Biochemist: The target is an Arf-GAP domain-containing protein from a bony vertebrate, and the binder is a 71-residue miniprotein.

Target: MAAGAGGRKPGSPRDAESEVWSRRVRDLVGSGPGNRLCFECGQRGVTYVDITLGSFVCTGCSGALRGLNPPHRVKSISMTTFTESEVLFLQSRGNEACRKVWLGSFDPRTSLLPDSRDPQKVKEFLQEKYEKKRWEGC

Starting binder: SKRREKMKKKLFKEYKAGFLKAFIAEQEFYKNKGNYKDEPNPIPKSEEEWYKFFLDFLEINKGDLDEELAQ

Backbone model:
């Protein structure tokens, strides 16, 4: 009574490659400057990327980013997969680079980041930042 | 330790609650935009799936549990 030769087929090459790239995104949270704190509200607990900008954000701010006009595209770091081009984009950007562009004239002495637990304040802040470009660099 | 496990349990509840808030905000976006073509982010279907994603979140945010325990 021999067990059948039921070797499992390896996952497709695209599935295995996608796991490598998704792992790289996870590593970028820990290794890139400023990526461990949500780019929008400054809180710990990064769970999403804003793939429109190349920034790392918390869950609450990810929802608000989708509500902008035009909306930003966001992807869950854990629940979605990433391609090589997405990883290279995120690696080339990150929260520090996005700060220079979108918060270049932001002064923490006169303005405050929103509390991500207040969705209306987050929405208002993101509209000022991205739709009105209030703090855009230079 | 018991303190570490208690903190993980608390963080897991907060993780799920935060995700569901984002999911609700996403649903409001689709209602207001009508024909938006981007797919909604997936939502876990079971407690086991939630916990697997939570463990991934802890690995992504590796120092956060230790810092919470130090408070």

What does the site look like?

Structural biologist: It spans helices, strands and loops of the target, mixing Y48, I77 and M79, which offer nonpolar surface, with arginines such as R26, R44 and R66. All structures and binding outcomes here are predictions, with no experimental measurements behind them.

Biochemist: How would you describe the impact of the binder substitution K33→M?

Structural biologist: Negative, by prediction. It removes a charge from helix 1, but neither design has a reliable placement on the target, so contacts cannot say why.

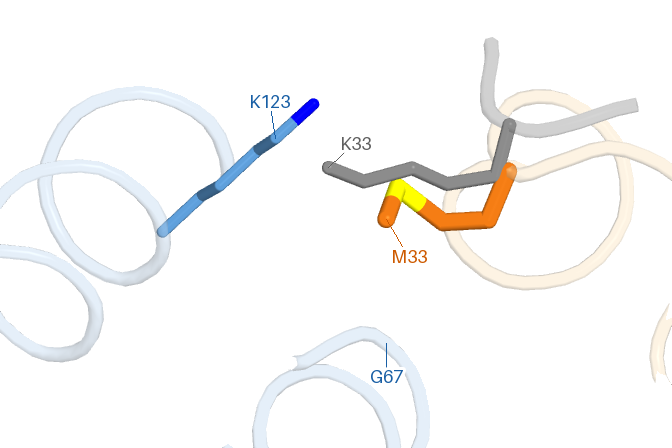
K33→M is shown near target G67 and K123, with the old binder overlaid on the new pose (old side chain gray, new orange, target blue). Only one of the repeated predictions is pictured each time, with dashes for its possible hydrogen bonds; the text counts only contacts that most of the models share.

Biochemist: Any binding penalty from I60→G?

Structural biologist: Yes, a predicted penalty against the start. Glycine may loosen helix 2, though both poses are uncertain.

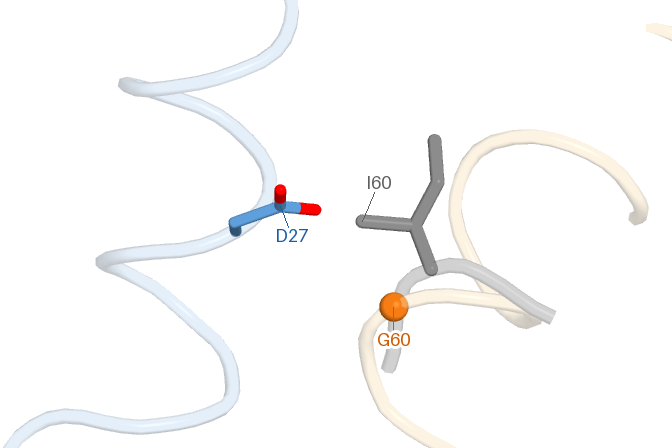
I60→G is shown near target D27, with the old binder overlaid on the new pose.

Biochemist: Is the K62→P mutant going to bind worse?

Structural biologist: Yes, it is computed to be worse than the start. Proline restricts this loop, but without a dependable pose the cause stays open.

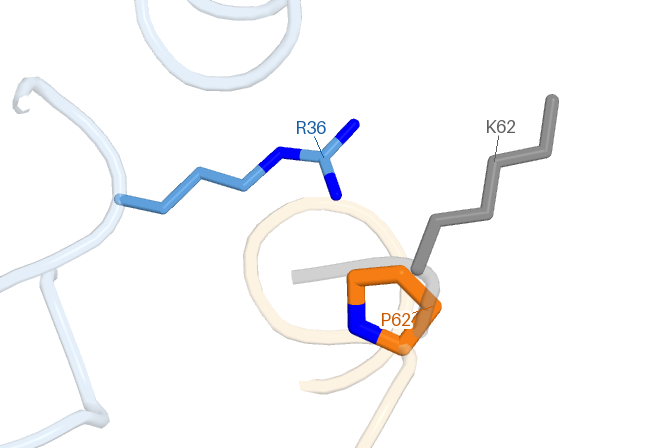
K62→P is shown with target R36.

Biochemist: What would you anticipate from A25→T?

Structural biologist: Essentially no predicted change. Helix 1 gains a small polar branch, and the docking remains unsettled.

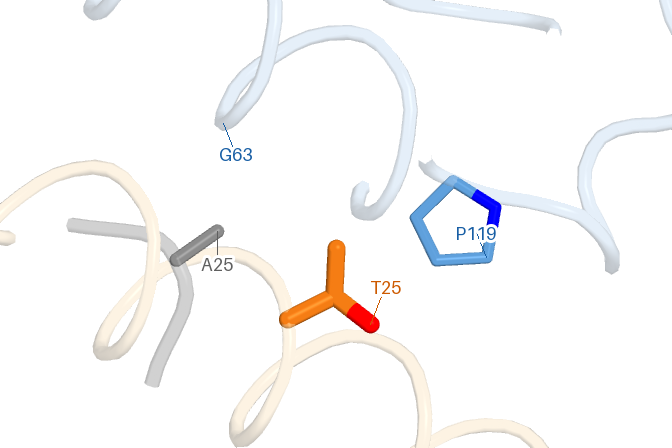
A25→T is shown with target G63 and P119.

Biochemist: True or false: D56→Q boosts affinity.

Structural biologist: False; predicted affinity goes down. Helix 2 loses a negative charge, with no trustworthy contacts to interpret. The starting design remains the current lead.

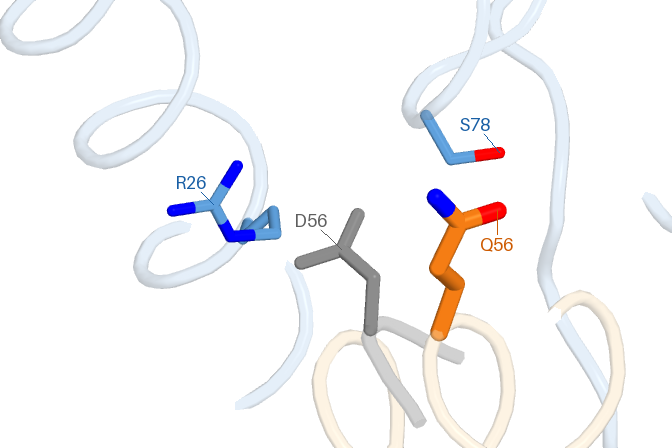
D56→Q is shown with target R26 and S78.

Biochemist: What impact does F23→L have?

Structural biologist: A strongly positive one in the predictions, making this mutant the current lead. The binder now has a well-defined pose, with L23 on helix 1 against target M79. Leucine perhaps fits where the larger, rigid ring cannot.

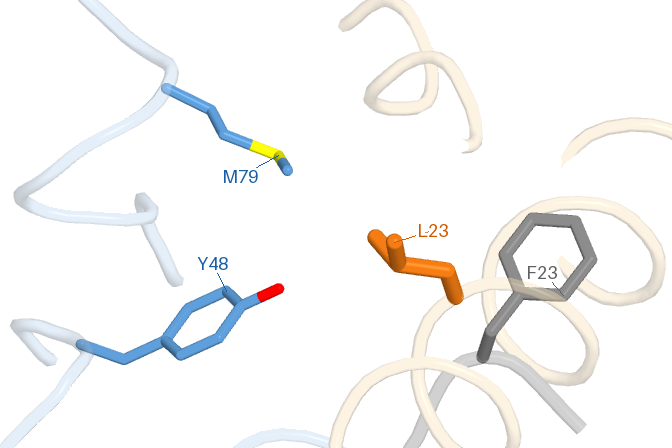
F23→L is shown with target Y48 and M79.

Biochemist: On that background, is there a penalty for E26→Y?

Structural biologist: Yes, a large computed one. Binder E26, on helix 1, forms a salt bridge with target R66 and a hydrogen bond with target Y48. Tyrosine instead meets target G60, A64, P119, V122 and the S116 backbone. The binder shifts, and its F19 and L23 leave target M79, suggesting that the charge pair holds the helix in register.

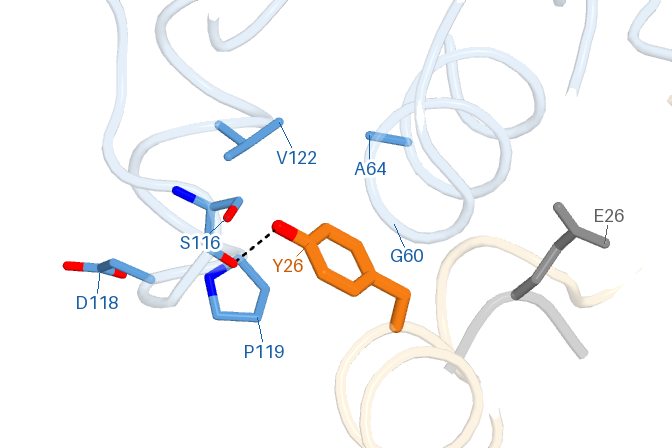
E26→Y is shown near target G60, A64, S116, P119 and V122, with the old binder overlaid on the new pose.

Biochemist: Does the F53→Y mutant bind worse?

Structural biologist: No, about equally, as modelled. Either ring on helix 2 rests against target S78 and M79, so the hydroxyl seems tolerated, although binder E67 loses its salt bridge to target R36. F53 stays.

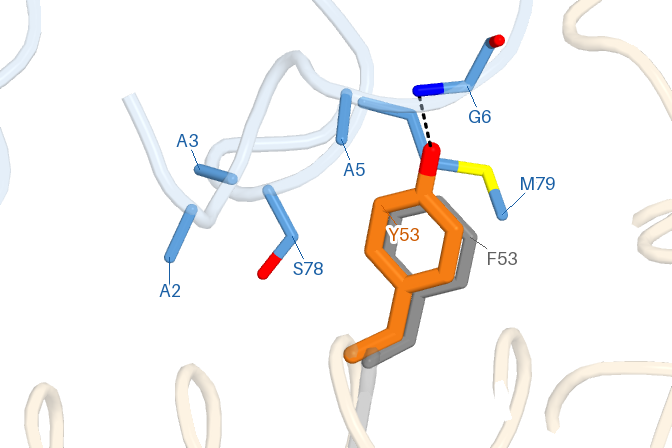
F53→Y is shown with target residues including S78 and M79.

Biochemist: What outcome do you expect from I60→V?

Structural biologist: A steep predicted decline. On helix 2, isoleucine touches target R26, V29 and I77, while the shorter valine misses I77. Binder D64 also loses a salt bridge to target R36, so the cause may not be local.

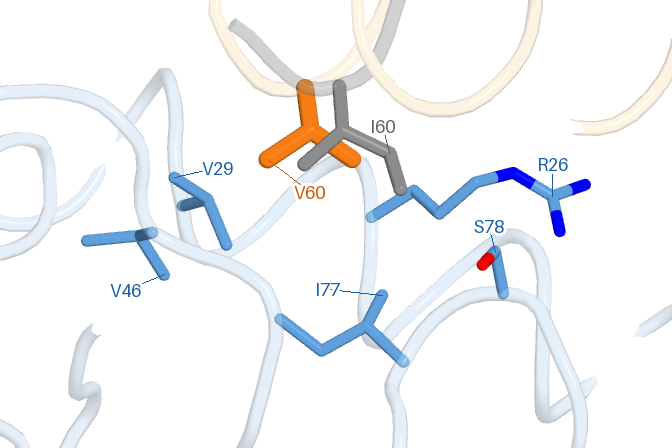
I60→V is shown with target R26, V29, V46, I77 and S78.

Biochemist: True or false: F19→M raises affinity.

Structural biologist: True, computed affinity goes up, and M19 joins L23 in the current lead. Both side chains reach from helix 1 to target Y48, T59 and M79. Flexible methionine may fit that surface better, even though binder E26 gives up its hydrogen bond to target Y48.

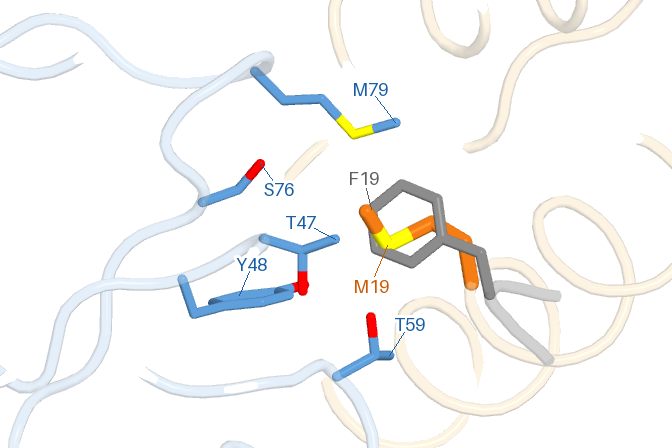
F19→M is shown with target T47, Y48, T59, S76 and M79.

Biochemist: How does E39→Q affect binding?

Structural biologist: Negligibly, by prediction, so it is not kept. Neither loop residue holds a lasting contact with the target. Elsewhere, binder M19 gains contact with target T47, while binder K37 nears the like-charged target R73.

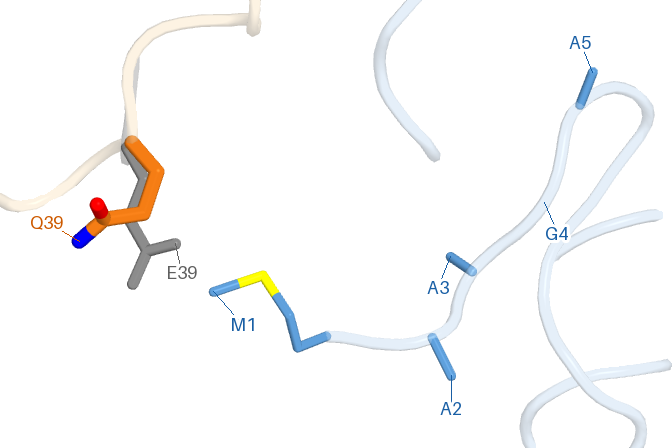
E39→Q is shown with target residues M1 through A5.

Biochemist: Any cost to D56→Y?

Structural biologist: Yes, a heavy predicted cost. The aspartate makes a salt bridge to target R26 and a hydrogen bond to target S78; tyrosine merely lies against both, apparently a poor exchange. Binder E59 also approaches target D27, another acid.

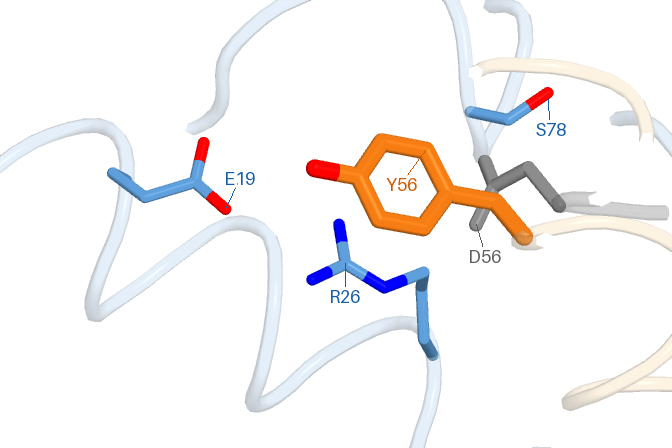
D56→Y is shown with target E19, R26 and S78.

Biochemist: Is E26→M going to weaken binding?

Structural biologist: Yes, it is expected to bind far worse. Methionine cannot replace the salt bridge to target R66, and the binder no longer settles into a credible pose. As with tyrosine, losing the charge is the likely problem.

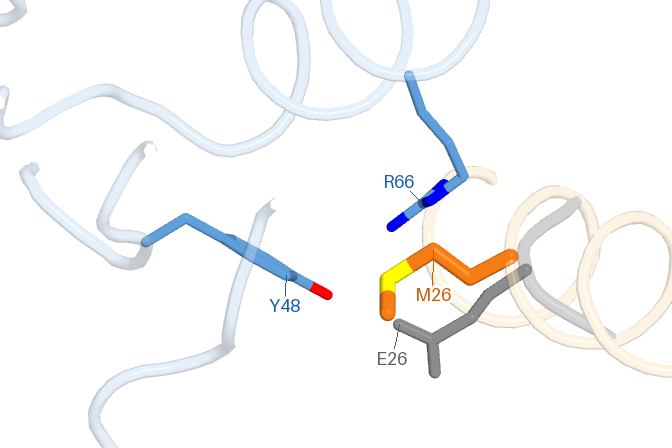
E26→M is shown near target Y48 and R66, with the mutant overlaid on the earlier design's pose.

Biochemist: What would you anticipate from I60→V now that M19 is present?

Structural biologist: Essentially no computed change, and I60 stays. Valine again keeps target R26 and V29 and misses I77, but this time no salt bridge is lost, and binder D56 gains packing against target S78. The cost of shortening this side chain seems to depend on the surrounding interface.

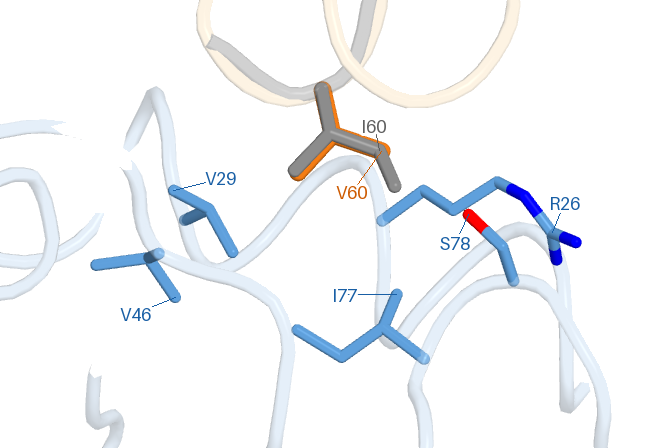
I60→V is shown with target R26, V29, V46, I77 and S78.

Biochemist: True or false: G18→E improves affinity.

Structural biologist: False; modelled affinity falls. Both residues, on helix 1, only graze target T59, and the binder's M19 and D56 actually gain packing, so the contacts don't explain the decline.

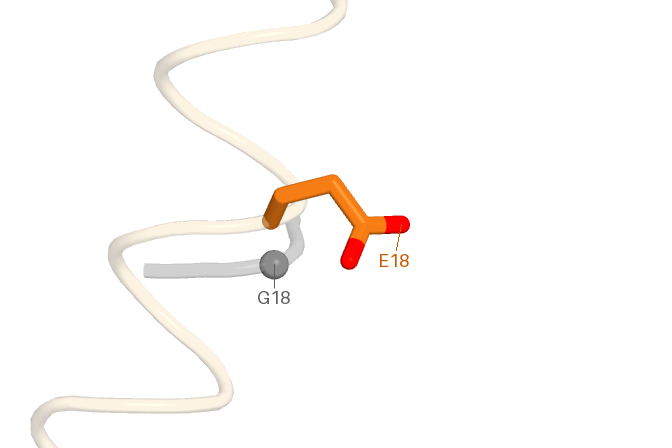
G18→E is shown with no target residue close enough to draw.

Biochemist: How would you describe the effect of N61→L?

Structural biologist: Strongly negative, the predictions say. This loop asparagine sits against target G45 and hydrogen-bonds to the target's V46 backbone. Leucine's side chain cannot make that bond and finds no stable contact. Binder D56 and D64 lose hydrogen bonds too, suggesting that N61 anchors its neighbours.

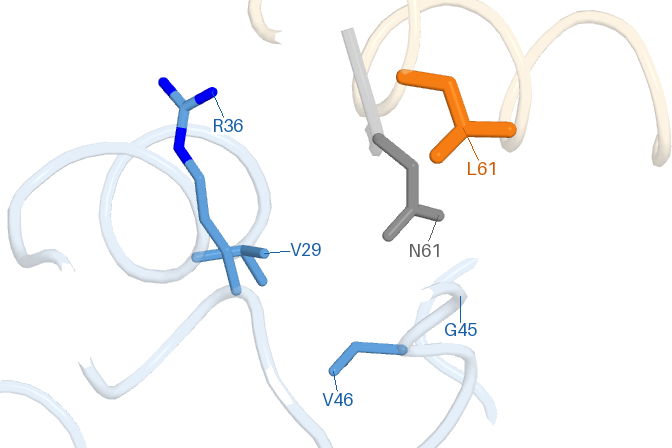
N61→L is shown with target V29, R36, G45 and V46.

Biochemist: Any penalty from D64→L?

Structural biologist: None; it's a predicted bonus, and L64 enters the current lead. On helix 3, leucine keeps the aspartate's contact with target R44 but drops its hydrogen bond to the target's G45 backbone. Binder N61 and the backbone of binder K62 gain hydrogen bonds to that arginine, which may outweigh its lost packing with binder E67 and salt bridge with binder E68.

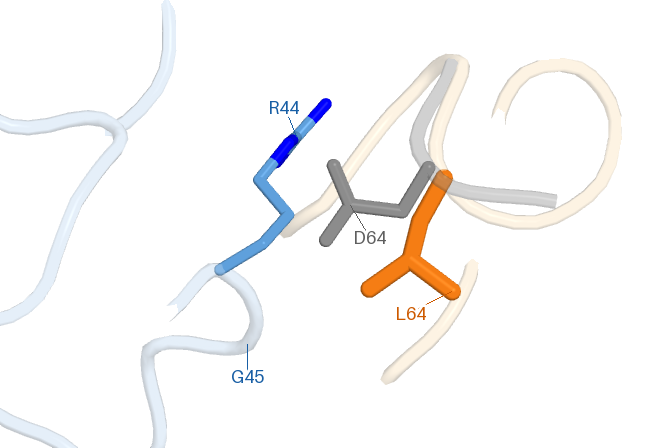
D64→L is shown with target R44 and G45.

Biochemist: Does the G18→T mutant bind worse?

Structural biologist: No, about equally by prediction, so G18 stays. Threonine makes fuller contact with target T59 than glycine does, but binder M19 trades target T59 for T47, possibly cancelling any gain.

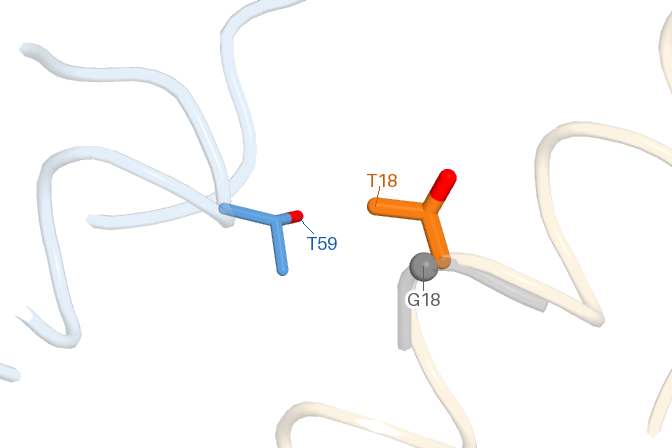
G18→T is shown with target T59.

Biochemist: Which design ranks best overall?

Structural biologist: The one carrying F19→M, F23→L and D64→L. It is predicted to bind far better than the start, with a confidently modelled interface.

Its sequence: SKRREKMKKKLFKEYKAGMLKALIAEQEFYKNKGNYKDEPNPIPKSEEEWYKFFLDFLEINKGLLDEELAQ

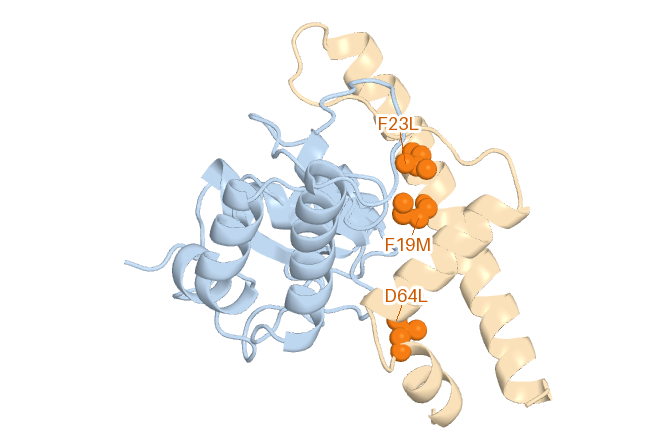
The final complex is shown with the target pale blue, the binder pale orange and the side chains that differ from the start as orange spheres.

Biochemist: So what does this target want from a binder?

Structural biologist: The predictions favor a nonpolar patch around target M79, with methionine at binder position 19 and leucine at 23 preferred over phenylalanine, and either phenylalanine or tyrosine at 53. Isoleucine is the safer choice at binder position 60, where it reaches target I77, and leucine beats aspartate at 64, beside target R44.

Around that patch they favor specific polar partners: binder E26 for target R66, binder D56 for target R26 and S78, and binder N61 for the target's V46 backbone. The binder's F29 and F57 add packing, and its D38 and E67 pair with target arginines, though no mutant probes those positions. The predictions argue against glutamate at binder position 18 and, above all, against trading the binder's E26, D56 or N61 for aromatic or nonpolar bulk.